Biochemist: How does a nanobody hold a patch of strands where greasy side chains lie among charged ones? The target is the chaperone NapD from Simiduia: MATSRIEPAHHIASLVIQFKAEHRTALHHFIDNFTGAEIGVEENSKMVILITSESQQTIVDFIDQVQLRTGVLSANLVYHFSEAETSTQGAQHETA

The starting nanobody is: EVQLVESGGGLVQAGGSLRLSCVASGISSSLDAMAWYRQPPGNERDWVATILLHIINYADSVKGRFTVSRDNAKNTLYLQMNSLEPEDTATYYCWDIFHQIWGQGTLVTVSS

Predicted starting complex, target first:
């Protein structure tokens, strides 16, 4: 272990979204273009979304944005996991 | 209707292994969002493991001993339990996060 490294924090969240069928395509485009978001199982205008990020704010931002979209009936957080950050606080440089 | 049926529980000696199965019926899509919980006798239901798409997380008490897997062709979620301890004695439940459905549970008893 010759080098010191700061590991980023990891957040994993899952939402269940209910939506109007006529807005499915627009919702898919939004999610597909949101970094860290993936669409999983989808059935009867209901889908599960996985969000992975190094920032909890990104998860909050996704929820806030998707809830405001036309045709989204609900967006419920059903799972949230975060790994504790393992880091040394301060201004440190990685050595080669 | 969506139903979950756990099986594979039983009596096993400490240090032994069991594989639990959770068969989902009435589901037309993959098992992308599932979890295992357990309820020790006289206690609350405790989280064991979660599988979300390609990510699997485990409770600290079971890491390295338990493994979750799934077979989408059989609509079945598995929990492989190795190096079992008496503290693992519980009724084990699968939970379908997407459909918000619990199974009826399968009892695991670990004797010392």
């Amino acid at each position: 272990m010759a080098t010191s490294r700061i590991e980023p924090a990891h957040h994993i969240a899952s939402l269940v979204i209910q939506f109007k069928a006529e807005h499915r395509t627009a919702l898919h485009h939004f999610i597909d273009n949101f970094t860290g978001a993936e669409i999983g199982v989808e059935e009867n205008s209901k889908m599960v979304i996985l969000i992975t990020s190094e920032s909890q704010q990104t998860i909050v931002d996704f929820i806030d944005q998707v809830q405001l979209r036309t045709g989204v009936l609900s967006a419920n957080l059903v799972y949230h996991f975060s790994e504790a950050e393992t880091s040394t606080q301060g201004a440190q440089h990685e050595t080669a | 209707e969506v139903q979950l049926v756990e099986s594979g529980g039983g009596l096993v000696q400490a240090g032994g292994s069991l594989r639990l199965s959770c068969v989902a019926s009435g589901i037309s899509s993959s098992l992308d969002a599932m979890a295992w919980y357990r309820q020790p006798p006289g206690n609350e239901r405790d989280w064991v493991a979660t599988i979300l798409l390609h990510i699997i997380n485990y409770a600290d008490s079971v890491k390295g001993r338990f493994t979750v897997s799934r077979d989408n062709a059989k609509n079945t979620l598995y929990l492989q339990m190795n190096s079992l301890e008496p503290e693992d004695t519980a009724t084990y439940y699968c939970w379908d996060i997407f459909h918000q459905i619990w199974g009826q549970g399968t009892l695991v008893t670990v004797s010392s």

Structural biologist: It must cover the greasy parts without stranding charges away from water. All structures and outcomes here are predicted, not measured. Numbering runs sequentially along each chain.

Biochemist: Would the nanobody lose grip with D32Y, in CDR1?

Structural biologist: Yes, its predicted grip loosens. D32 only grazes the target's G40 and V41, and the mutant has no reliable placement. That faint contact doesn't explain the loss.

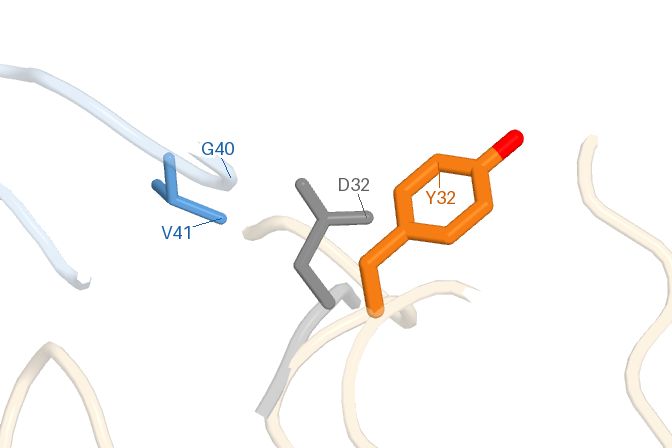
D32Y near target G40 and V41, with the old side chain gray, the new orange and target residues blue. The close-ups each come from a single predicted structure, whose polar contacts are dashed; the text counts only contacts that most of the models share.

Biochemist: Can F98Y with H99Y, in CDR3, out-bind the baseline?

Structural biologist: No, it is predicted to fall short. F98 rests against target V41, E43, K46, M47 and V48, with a backbone hydrogen bond to K46, while H99 hydrogen-bonds to E43. The mutant's docking is uncertain, and either tyrosine could be responsible.

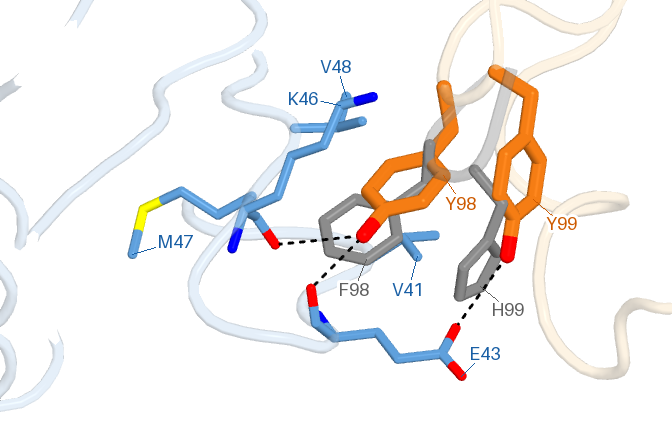
F98Y and H99Y with target V41, E43, K46 and V48.

Biochemist: Suppose we swap in F98L alone. An upgrade?

Structural biologist: Yes, a predicted upgrade, and it joins the baseline. Leucine keeps V41, K46, M47 and V48 but drops E43 and the backbone bond. Binder A33 gains V48, I97 moves from V78 to V48, and framework W47 reaches Y79. The smaller side chain may let its neighbors settle closer.

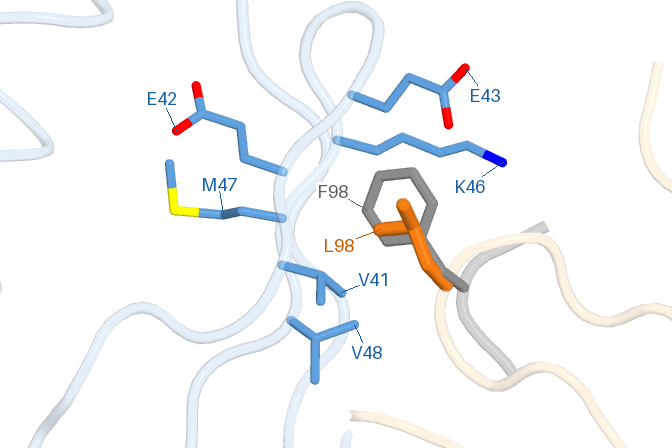
F98L with target V41, K46, M47 and V48.

Biochemist: Would L53F with N57H, in CDR2, hurt binding?

Structural biologist: No, likely no real effect, so the baseline stays. F53 keeps target G40 and L50, trading E38 for V41 and V48. H57 reproduces asparagine's hydrogen bond to Y79 and contact with F81.

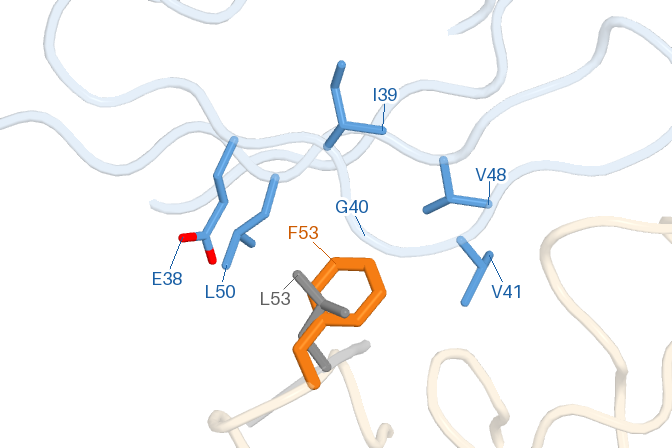
L53F with target E38, G40, V41, V48 and L50.

Biochemist: Would H54Y in CDR2, plus L98I, cost grip?

Structural biologist: Yes, the predicted grip loosens greatly, leaving no dependable pose. H54 only brushed target E38 and L50. Isoleucine branches nearer the backbone and may fit leucine's niche by V41 and V48 poorly, but the edits aren't separated.

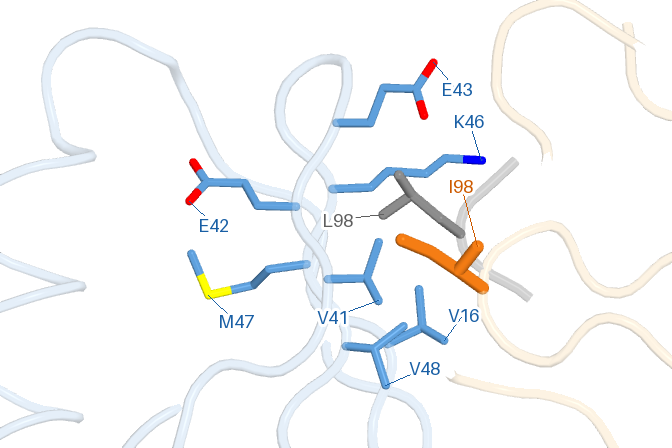
L98I with target V41, K46, M47 and V48.

Biochemist: Can T50Y in CDR2 and I97R in CDR3 beat the baseline?

Structural biologist: No, they fall far short in the prediction, with docking unresolved. T50 lay against target Y79, and I97 against V48. Tyrosine could crowd the first spot, or arginine bring charge into the greasy second.

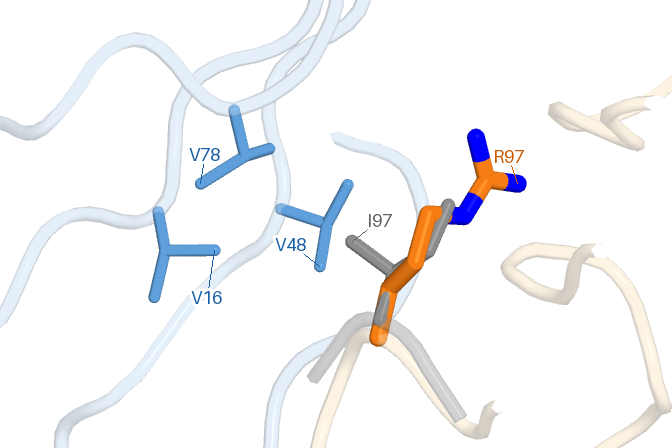
I97R laid onto the earlier pose, with target V16, V48 and V78.

Biochemist: Would L98H be an upgrade?

Structural biologist: No, a large predicted downgrade, without a trustworthy pose. Leucine covered target V41, M47, V48 and part of K46. A polar ring probably suits that largely hydrocarbon surface badly.

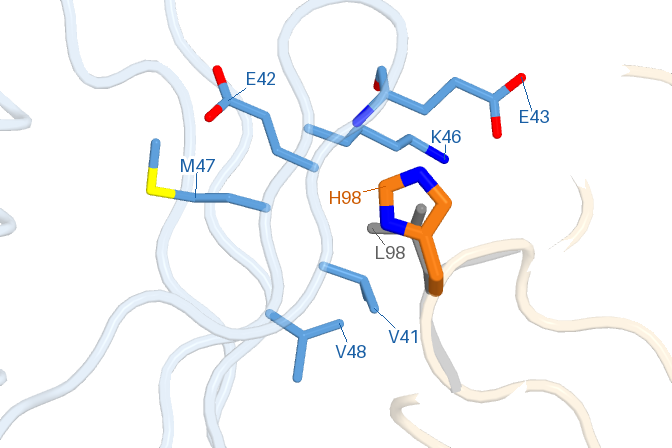
L98H laid onto the earlier pose, with target V41, K46, M47 and V48.

Biochemist: Would L52F with Y58R, in CDR2, hurt?

Structural biologist: Yes, it's predicted to hurt badly, and no clear binding mode emerges. L52 nestled among target S14, L50 and Y79, whereas Y58 merely skimmed F81. I suspect the ring, though arginine may contribute.

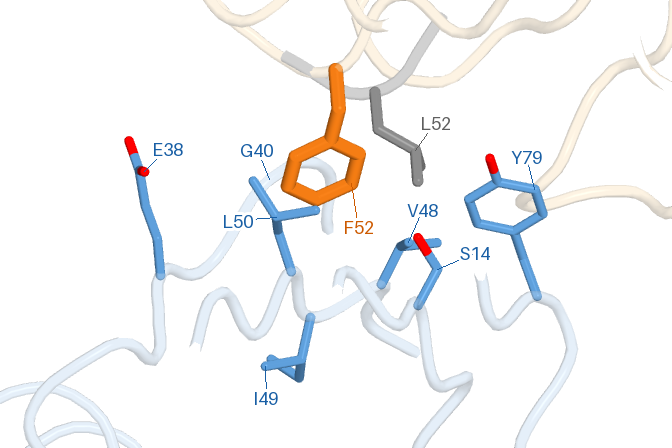
L52F with target S14, L50 and Y79.

Biochemist: Would L52W alone loosen the grip?

Structural biologist: Yes, the modelled grip loosens sharply, and placement becomes unreliable. The space between target S14, L50 and Y79 apparently holds leucine but not a double ring.

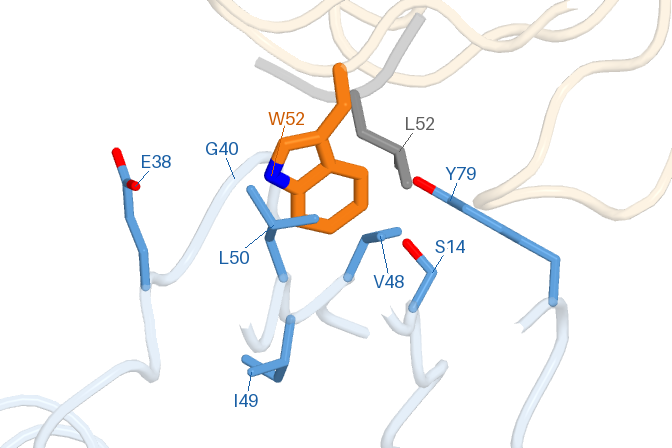
L52W with target S14, L50 and Y79.

Biochemist: Can L53S with I97V out-bind the baseline?

Structural biologist: No, it is expected to fall short, with an uncertain pose. L53 touched target E38, G40 and L50, and I97 touched V48. Both edits remove carbon, so either might leave greasy surface uncovered.

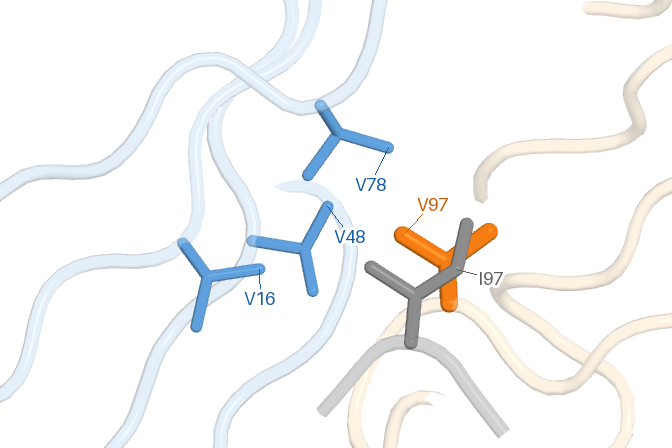
I97V with target V16, V48 and V78.

Biochemist: Suppose we put in A33I, in CDR1, and L52I. An upgrade?

Structural biologist: No, a steep predicted downgrade, with no settled docking. A33 met target V48, and L52 met S14, L50 and Y79. Branching beside the backbone could misfit at either position.

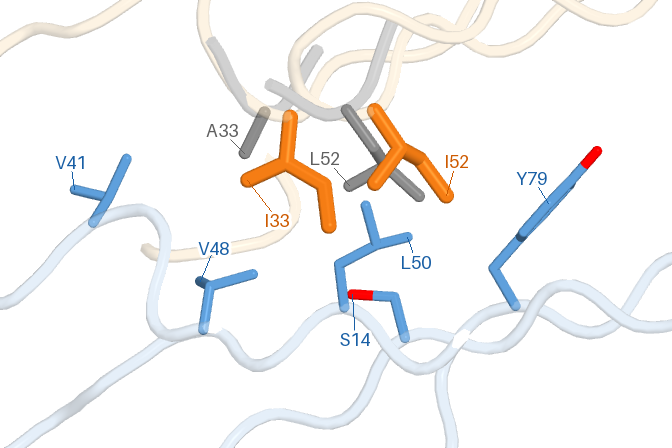
L52I and A33I with target S14, V48, L50 and Y79.

Biochemist: Would D32T, with Q100I in CDR3, hurt?

Structural biologist: Yes, it's predicted to hurt. T32 grazes target V41, as aspartate did. Q100 skimmed V16 and V78, while I100 meets the terminal A96. Binder I97 slips from V48 to V78, which might be the cost.

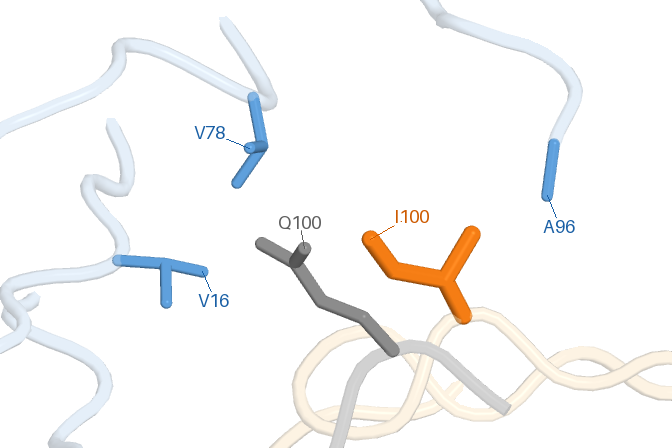
Q100I with target V16, V78 and A96.

Biochemist: Would L53F by itself lose grip?

Structural biologist: No, the predicted grip stays about the same, and we keep leucine. The ring retains target G40 and L50 and exchanges E38 for V48. Binder A35 and T50 reach the target's H93, to no evident benefit.

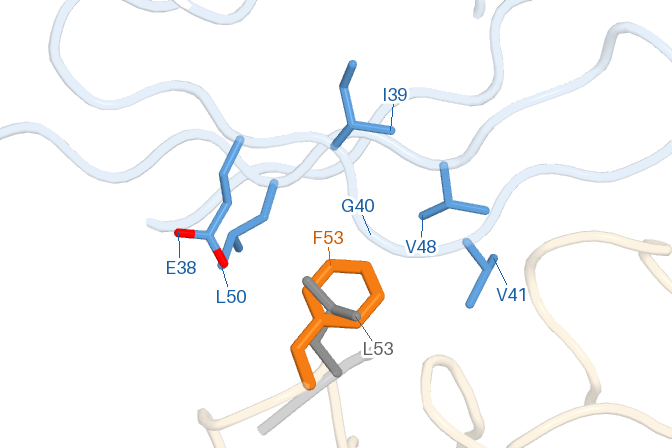
L53F with target E38, G40, V48 and L50.

Biochemist: Can I55Y with N57F, in CDR2, outdo the baseline?

Structural biologist: Yes, by a wide predicted margin, so both carry forward. Y55 keeps target I12 and L50 and adds T52. F57 gives up the hydrogen bond to Y79, keeps F81 and gains I12. The pose shifts: binder Y37 and T50 now hydrogen-bond to Y79, and W95 meets V78. The rings plausibly bury more greasy surface, though neither earns separate credit.

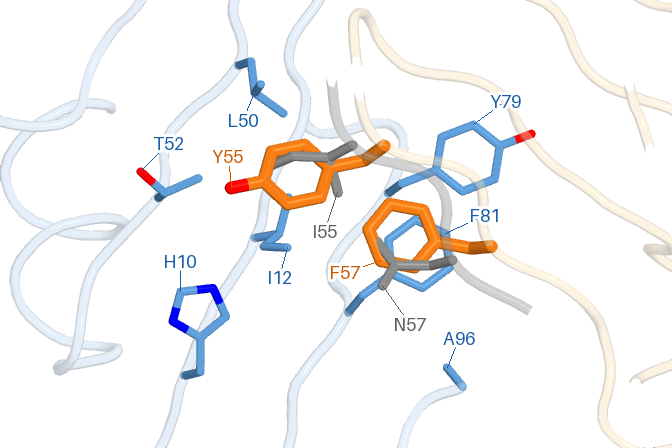
I55Y and N57F with target I12, L50, T52, Y79 and F81.

Biochemist: Would F57L with L98R be an upgrade?

Structural biologist: No, a large predicted downgrade, with no credible pose. F57 covered target I12 and F81, and L98 covered V41, E43, K46, M47 and V48. Losing the ring could matter, as could putting positive charge beside valines and a lysine.

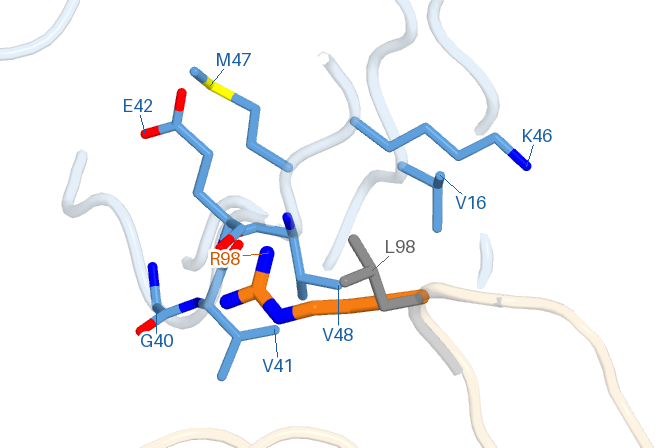
L98R laid onto the earlier pose, with target V41, K46, M47 and V48.

Biochemist: Would A33Y hurt?

Structural biologist: No, it should help, according to the prediction, and it enters the baseline. Alanine touched only target V48, while tyrosine also spans G40 and V41. The pose shifts, and binder L53 releases E38 and G40. Glycine, lacking a side chain, probably leaves room for a flat ring.

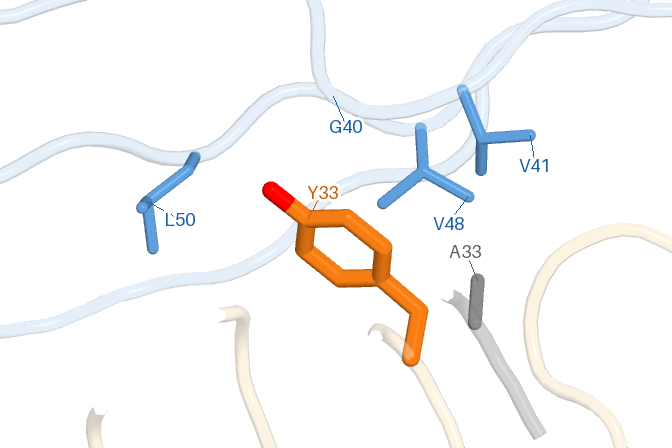
A33Y with target G40, V41, V48 and L50.

Biochemist: Would I56L in CDR2, with H99R, cost grip?

Structural biologist: No, the predicted grip is about unchanged, so neither stays. Position 56 makes no lasting target contact either way. R99 turns the hydrogen bond with target E43 into a salt bridge, whose benefit water may offset.

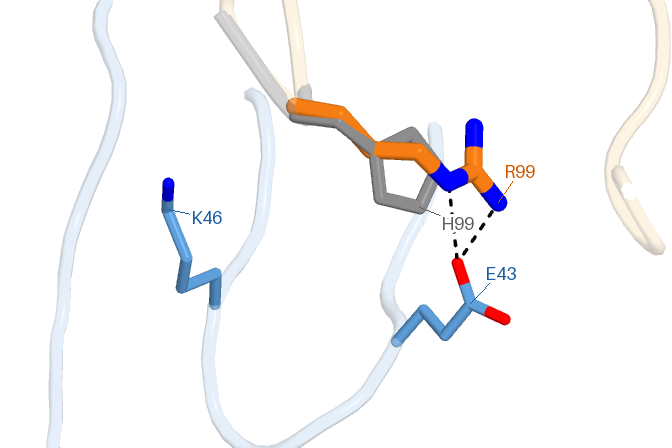
H99R with target E43 and K46.

Biochemist: Which design comes out best?

Structural biologist: The one carrying A33Y, I55Y, N57F and F98L, confidently modelled and predicted to bind far better than the start: EVQLVESGGGLVQAGGSLRLSCVASGISSSLDYMAWYRQPPGNERDWVATILLHYIFYADSVKGRFTVSRDNAKNTLYLQMNSLEPEDTATYYCWDILHQIWGQGTLVTVSS

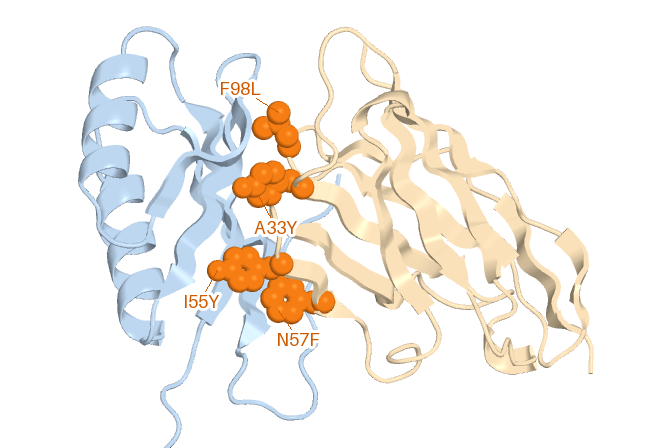
The final complex, target pale blue and binder pale orange, with side chains changed from the start as orange spheres.

Biochemist: So what does this target want?

Structural biologist: The predictions favor greasy side chains sized to each spot. Binder L52 fits between target S14, L50 and Y79, and L98 against V41, K46, M47 and V48. Rings suit 33, over G40 and V41, and 55 and 57 together, around I12, L50 and F81. Position 53 takes leucine or phenylalanine, and I97 covers V48 and Y79. Binder Y37 and T50 hydrogen-bond to Y79, and 99 offers E43 a polar partner.

The predictions disfavor tryptophan at 52, histidine at 98 and tyrosine at 32. Paired edits also caution, less firmly, against other replacements for L52 or L98, charge at 97, and shrinking 53, 57 or 97.